# Nanobody mutations against a TlpA-family protein from Chryseobacterium

An exposed methionine on a helix is the landmark of this site: three side chains of the starting nanobody, a leucine and two tryptophans, rest on it. The target is a TlpA disulfide reductase family protein from an unclassified Chryseobacterium, possibly one domain of it. Structures and outcomes alike were computed, not measured: a structure prediction model's view of the interface stood in for binding.

Target sequence: MKLSEIIKKNKYTMLDFWASWCMPCRAEFPNQRKAYEQYHQKGFEIYAVSLDDTMKSWLKALEKENTPWYNLVDVKGMKGNSTNSYGVNSIPATFLITQNGTIIASGDELRGNGLRKILKNLFK

Starting nanobody: QVQLVESGGGLVQAGGSLRLSCAASGFTISDYLAWWYRQAPGKEREWVAAINDDGSETWYADSVKGRFTISRDNAKNTVYLQMNSLKPEDTAVYYCNVQDPYNGVDADQYWGQGTQVTVSA

In silico complex, binder last:
Amino acid sequence: MKLSEIIKKNKYTMLDFWASWCMPCRAEFPNQRKAYEQYHQKGFEIYAVSLDDTMKSWLKALEKENTPWYNLVDVKGMKGNSTNSYGVNSIPATFLITQNGTIIASGDELRGNGLRKILKNLFK
Amino acid sequence: QVQLVESGGGLVQAGGSLRLSCAASGFTISDYLAWWYRQAPGKEREWVAAINDDGSETWYADSVKGRFTISRDNAKNTVYLQMNSLKPEDTAVYYCNVQDPYNGVDADQYWGQGTQVTVSA
């Protein structure tokens, strides 16, 4: 099952590029968890792609953070195909994607209370 | 026709052993990272063991280190979890997961249906 299939199965999907060494990425996880708890059953999914270049670092971070959404690793990191496809030059990088594949919000819009504010309006 | 199928679960007494198998069909597992996850009732799913594509490196959650061993046989398209010194806390549905680590958002990921492991006191 690929990201494209997960997008089709949900009303909104947030694509999250992060890494274990990215403190600002991990600092957003409490906000993302609150949004996930509130909206996942209504059709919101998170798809997290780690850009860690070691399995050990990624798995240690996952064990600590225990994030409940889809978690994958791209061992090519910033040189990988997905960072090129989405134009990702730095992390955190986040994209809120509709069921039809349209990016409707990204970056700073999704930080802090931004993700939940947007989802509140979308799920009215 | 693509699927992962777990087997080897069951009821076992504390201190006992089980060996789980995860057989892939419809695709070749050899380019994939593999995981065992578990989910106890009322808990979030958590990873417990991982193995890289050629089997040269393995990783374990602290809760299972020294008791569980992940392995793979790429010629048989299968991943294994040897579980020793089982505790009631290990009671869960165990899931096999594989993912392509090389293609990012275009990577395939597959989950099995799970196999129940129940450890009685």

Numbering is sequential along each chain, not an antibody scheme. The methionine is the target's Met55, touched by the binder's Leu33 and Trp35 in CDR1 and Trp59 in CDR2. The long CDR3 loop runs along the target strand from Asn71 to Val75 and sends Val105 into a greasy pocket of Leu3, Leu15, Phe17 and Tyr86, edged by Ser82. At the rim, the binder's Glu44 pairs with the target's Arg33, and its Asp108 with Lys2.

## 1. Proline 101 to leucine

This CDR3 mutation ranked far worse than the starting design, which stayed the current lead. Pro101 had packed on the target's Val75 and shared a backbone-to-backbone hydrogen bond with it. With leucine, the model could not place the binder confidently. Both residues are greasy, so leucine's larger side chain may be what fitted poorly.

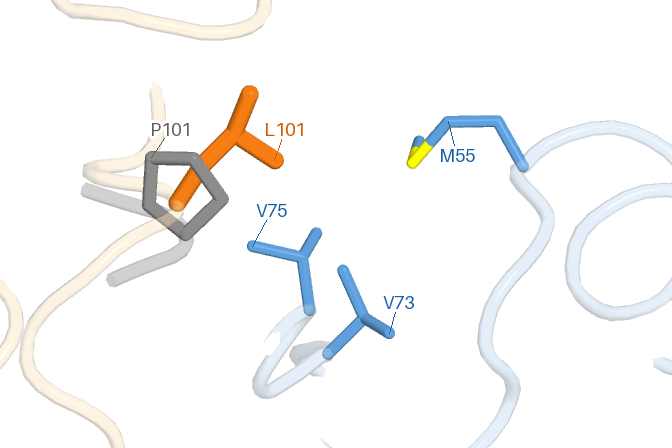
Proline 101 to leucine, with the old side chain in gray, the new one in orange and the target's Met55, Val73 and Val75 in blue. In every panel, a dashed line is a polar contact in that particular model; the description keeps to bonds found in a majority of the models.

## 2. Glycine 104 to leucine

Leucine at position 104, next to the pocket-filling Val105, came out far behind the current lead in the prediction, and the starting design was kept. Gly104 had only grazed the target's Asp74 and Ser82. The variant had no trustworthy placement; a likely reason is that there was little room for a side chain.

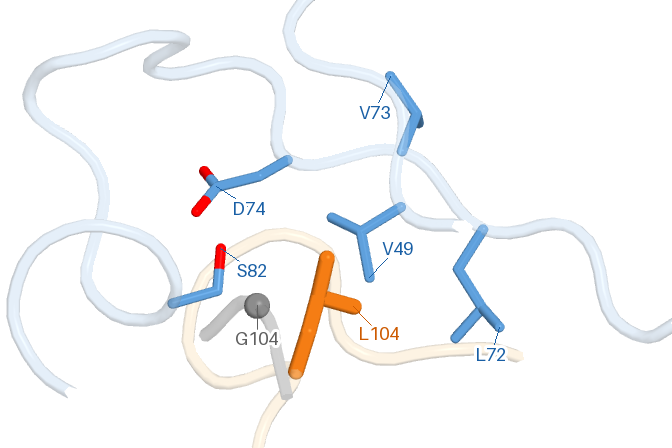
Glycine 104 to leucine, near the target's Val49, Leu72, Val73, Asp74 and Ser82.

## 3. Tyrosine 102 to phenylalanine

Removing this CDR3 hydroxyl was expected to leave affinity about unchanged, and the lead stayed as it was. Tyr102 had packed on the target's Val75 and Lys76, with a backbone hydrogen bond to Lys76. Phe102 kept only the Val75 contact. The aromatic ring probably matters more here than the polar hydroxyl.

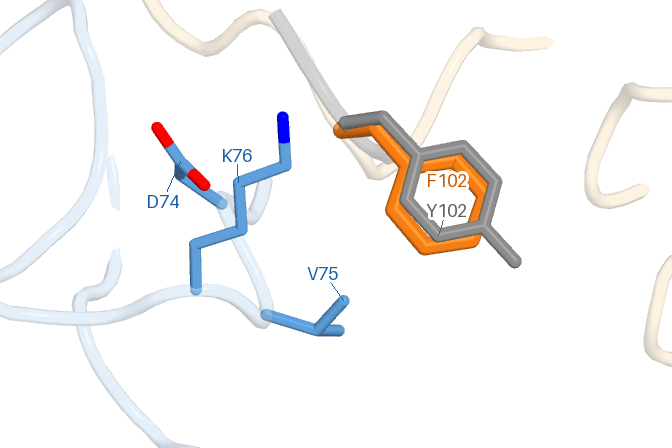
Tyrosine 102 to phenylalanine, beside the target's Asp74, Val75 and Lys76.

## 4. Valine 105 to tryptophan

This design, still built on the starting sequence, was far less likely to bind, by the model, and was not carried forward. Val105 had filled the pocket formed by the target's Leu3, Leu15, Phe17, Ser82 and Tyr86. No reliable arrangement emerged with tryptophan, which is greasy too but probably too large for the space.

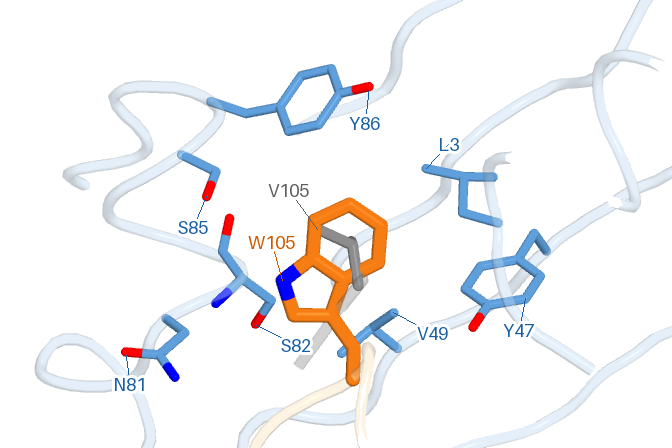
Valine 105 to tryptophan, with the target's Leu3, Tyr47, Val49, Asn81, Ser82, Ser85 and Tyr86.

## 5. Aspartate 100 to phenylalanine, with valine 105 to alanine

Together, these CDR3 mutations were expected to make a much weaker binder than the starting design, which remained the lead. Asp100 had brushed the target's Val73, while Val105 filled the greasy pocket. The model lost confidence in the whole pose. Alanine is smaller and may have left the pocket underfilled, but the two mutations cannot be separated.

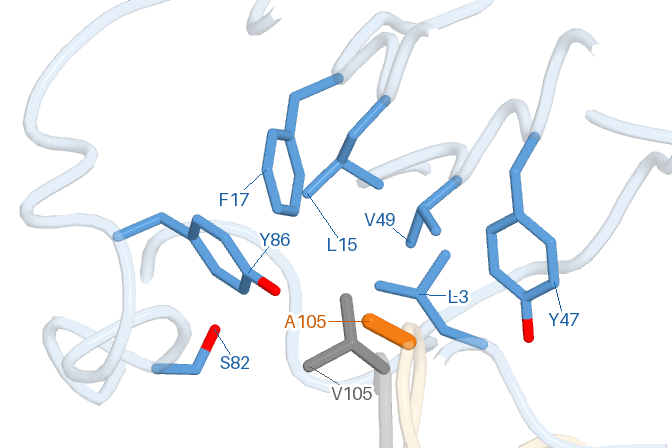
Valine 105 to alanine, with the target's Leu3, Leu15, Phe17, Tyr47, Val49, Ser82 and Tyr86.

## 6. Leucine 33 to alanine, with glycine 104 to threonine

The pair ranked far worse, so the starting design still led. In CDR1, Leu33 had packed on the target's Met55; in CDR3, Gly104 had lain close to Asp74 and Ser82. The prediction gave no dependable interface. Less greasy surface at 33 and more bulk at 104 could each have hurt, and nothing here tells them apart.

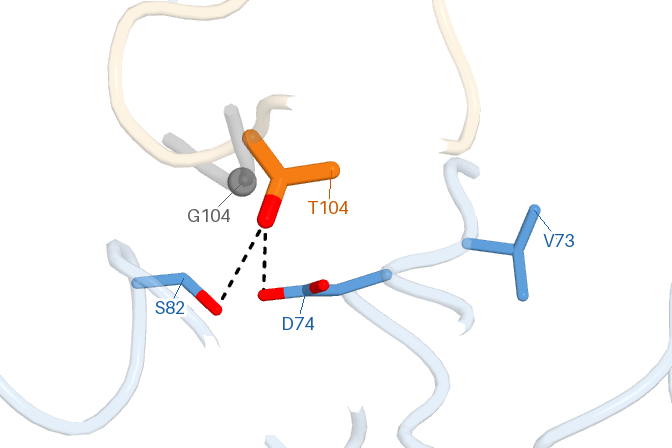
Glycine 104 to threonine, near the target's Val73, Asp74 and Ser82.

## 7. Tyrosine 110 to tryptophan

This mutation near the end of CDR3 came out ahead in the prediction and became the current lead. The contacts do not explain why: both Tyr110 and Trp110 only skimmed the target's Met1. Elsewhere, the binder's Gln109 gained packing on Tyr70, while Pro101 lost its packing on Val75.

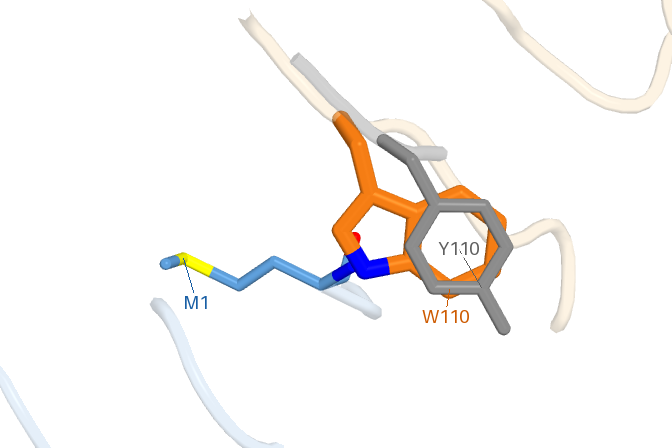
Tyrosine 110 to tryptophan, beside the target's Met1.

## 8. Leucine 33 to phenylalanine, with aspartate 106 to histidine

Added to the Trp110 design, this pair was expected to enhance affinity and became the new lead. In CDR1, Phe33 kept the packing on the target's Met55, now with an aromatic ring. In CDR3, His106 kept a backbone hydrogen bond to Lys2 and added one to Ser85. The gain belonged to the pair, with no way yet to divide it.

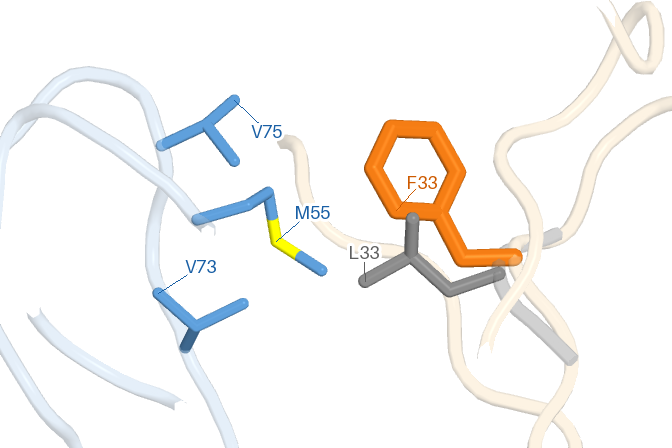
Leucine 33 to phenylalanine, with the target's Met55, Val73 and Val75.

## 9. Tryptophan 35 to tyrosine, with glutamine 109 to histidine

Combined on the current lead, these mutations ranked far worse, and the lead was unchanged. Trp35, in CDR1, had packed on the target's Met55, Trp58 and Leu59. Gln109, in CDR3, had paired backbone to backbone with Met1 and packed on Tyr70 and Leu72. The new pose was too uncertain to interpret, and the old contacts do not show which mutation was at fault.

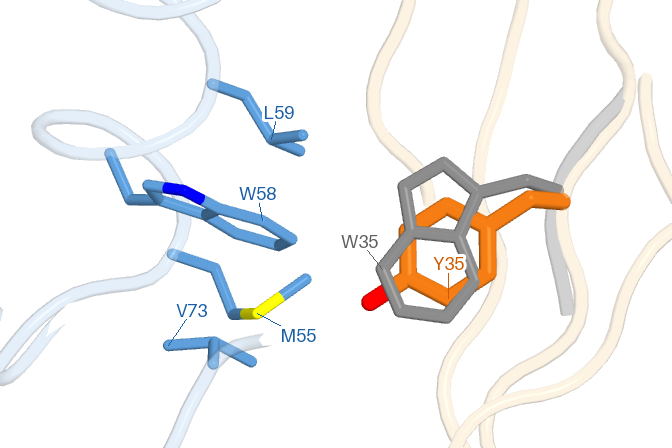
Tryptophan 35 to tyrosine, laid onto the earlier design's pose, with the target's Met55, Trp58, Leu59 and Val73.

## 10. Glutamine 99 to methionine, with aspartate 100 to arginine

By the model, this CDR3 pair was far less likely to bind than the lead, which stayed in place. Gln99's side chain had hydrogen-bonded to the backbone of the target's Asn71 while packing on Leu72; Asp100 had merely neared Val73. No firm pose was found. Methionine lacks glutamine's polar group, a plausible loss, though the arginine may share the blame.

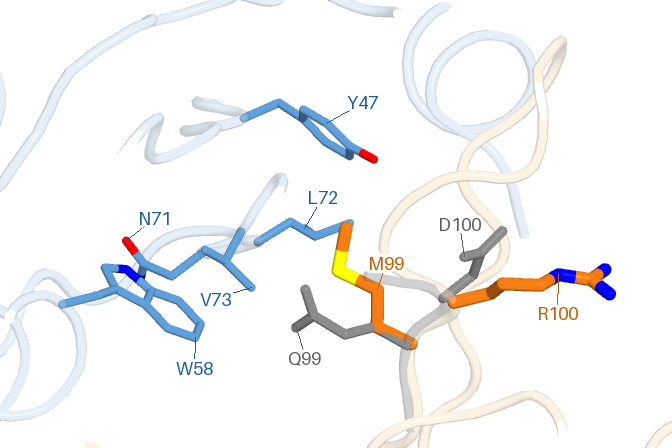
Glutamine 99 to methionine and aspartate 100 to arginine, laid onto the earlier design's pose, with the target's Tyr47, Trp58, Asn71, Leu72 and Val73.

## 11. Glutamine 109 to histidine

Alone on the same lead, this mutation ranked about level and was not adopted. His109 kept the backbone pairing with the target's Met1 and the packing on Tyr70 and Leu72. It also gained packing on Met1 and Tyr47 and side-chain hydrogen bonds to both, yet these brought no predicted benefit. Histidine on its own therefore does not account for the failure of design 9.

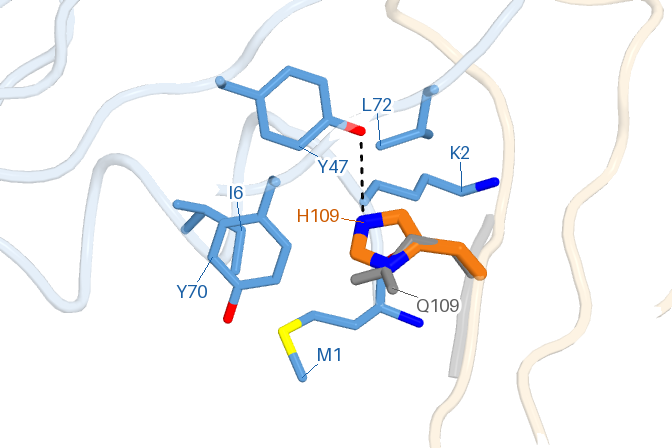
Glutamine 109 to histidine, with the target's Met1, Lys2, Ile6, Tyr47, Tyr70 and Leu72.

## 12. Glutamine 109 to lysine

Lysine at the same position was expected to reduce affinity greatly, so Gln109 stayed in the lead. The contacts at stake were again Met1, Tyr70 and Leu72 on the target, and this time the model settled on no clear pose. A likely reason is that lysine's full positive charge sat poorly among mostly greasy neighbors.

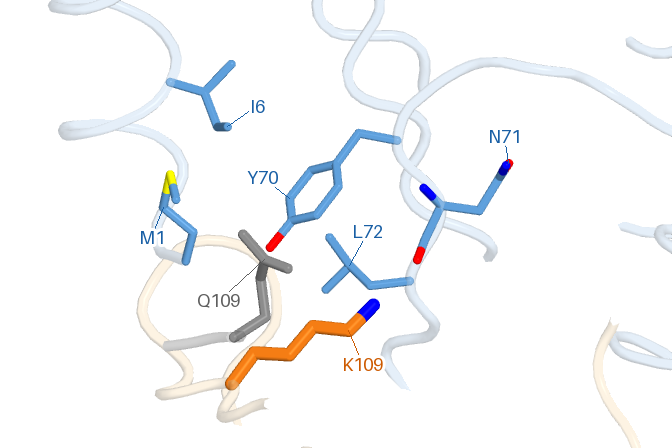
Glutamine 109 to lysine, with the target's Met1, Ile6, Tyr70, Asn71 and Leu72.

## 13. Histidine 106 to aspartate

Restoring the original residue at 106 made no real difference in the prediction, and the lead kept His106. Asp106 gave up the hydrogen bond to the target's Ser85 but held the backbone one to Lys2. The Ser85 contact thus seems to add little, which suggests that Phe33 supplied most of the gain in design 8.

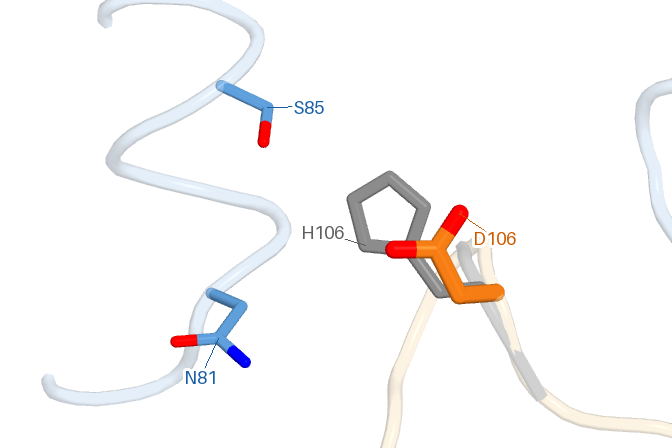
Histidine 106 to aspartate, near the target's Asn81 and Ser85.

## 14. Valine 105 to aspartate

Aspartate in the pocket came out far behind, and the lead did not change. Val105 had been packed against the target's Leu3, Leu15, Phe17, Ser82 and Tyr86, and the replacement produced no pose worth reading. A negative charge is probably costly in such greasy surroundings.

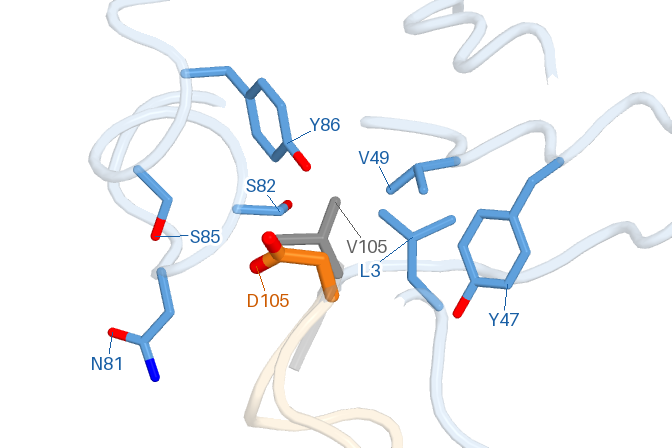
Valine 105 to aspartate, with the target's Leu3, Tyr47, Val49, Asn81, Ser82, Ser85 and Tyr86.

## 15. Tryptophan 35 to tyrosine, with histidine 106 to aspartate

This pair ranked better than the lead and replaced it. Tyr35 still packed on the target's Met55 and Trp58 but released Leu59, and the binder's Trp47 lost its hydrogen bond to the Leu59 backbone. Since aspartate 106 alone had changed little, tyrosine 35 probably brought the gain, though the contacts do not show how.

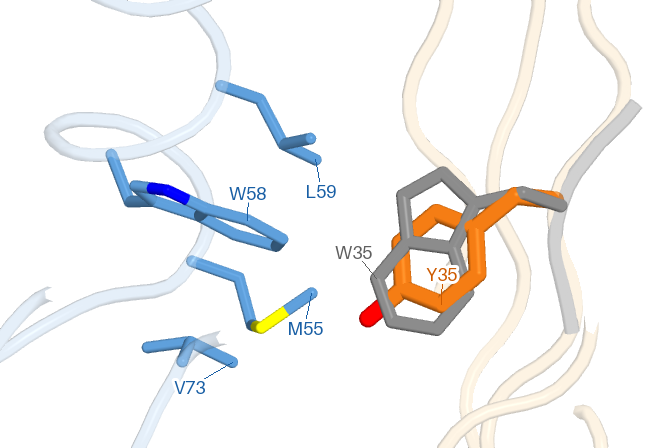
Tryptophan 35 to tyrosine, with the target's Met55, Trp58 and Leu59, and Val73 nearby.

## The final design

The last lead was the best overall, ranking far better than the start. It carried Phe33, Tyr35 and Trp110, with the original Asp106 restored.

Final nanobody: QVQLVESGGGLVQAGGSLRLSCAASGFTISDYFAYWYRQAPGKEREWVAAINDDGSETWYADSVKGRFTISRDNAKNTVYLQMNSLKPEDTAVYYCNVQDPYNGVDADQWWGQGTQVTVSA

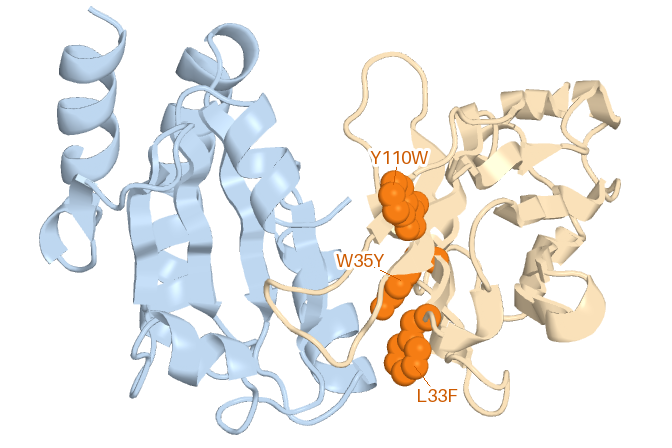
The whole final complex, with the target in pale blue, the binder in pale orange and the side chains that differ from the start as orange spheres.

## What this target wants from a binder

The predictions favor aromatic side chains around the target's Met55: phenylalanine at 33, tyrosine at 35 and the unchanged Trp59. Tyrosine 35 failed alongside histidine 109, however, so its benefit may depend on its partners.

In CDR3, the pocket around Leu3, Phe17 and Tyr86 favors valine at 105. Tryptophan and aspartate each fared badly there; alanine was tried only in a pair. Glycine at 104 and proline at 101 are best kept, since leucine failed at both. Position 102 needs an aromatic ring more than a hydroxyl.

Position 109 accepts glutamine or histidine but not lysine, and 110 favors tryptophan for reasons the contacts leave open. Gln99 is worth keeping for its hydrogen bond to Asn71, although its replacement was tested only together with arginine 100. Position 106 tolerates aspartate or histidine. The charge pairs from Glu44 to Arg33 and from Asp108 to Lys2 look sensible to retain, but neither was tested by mutation.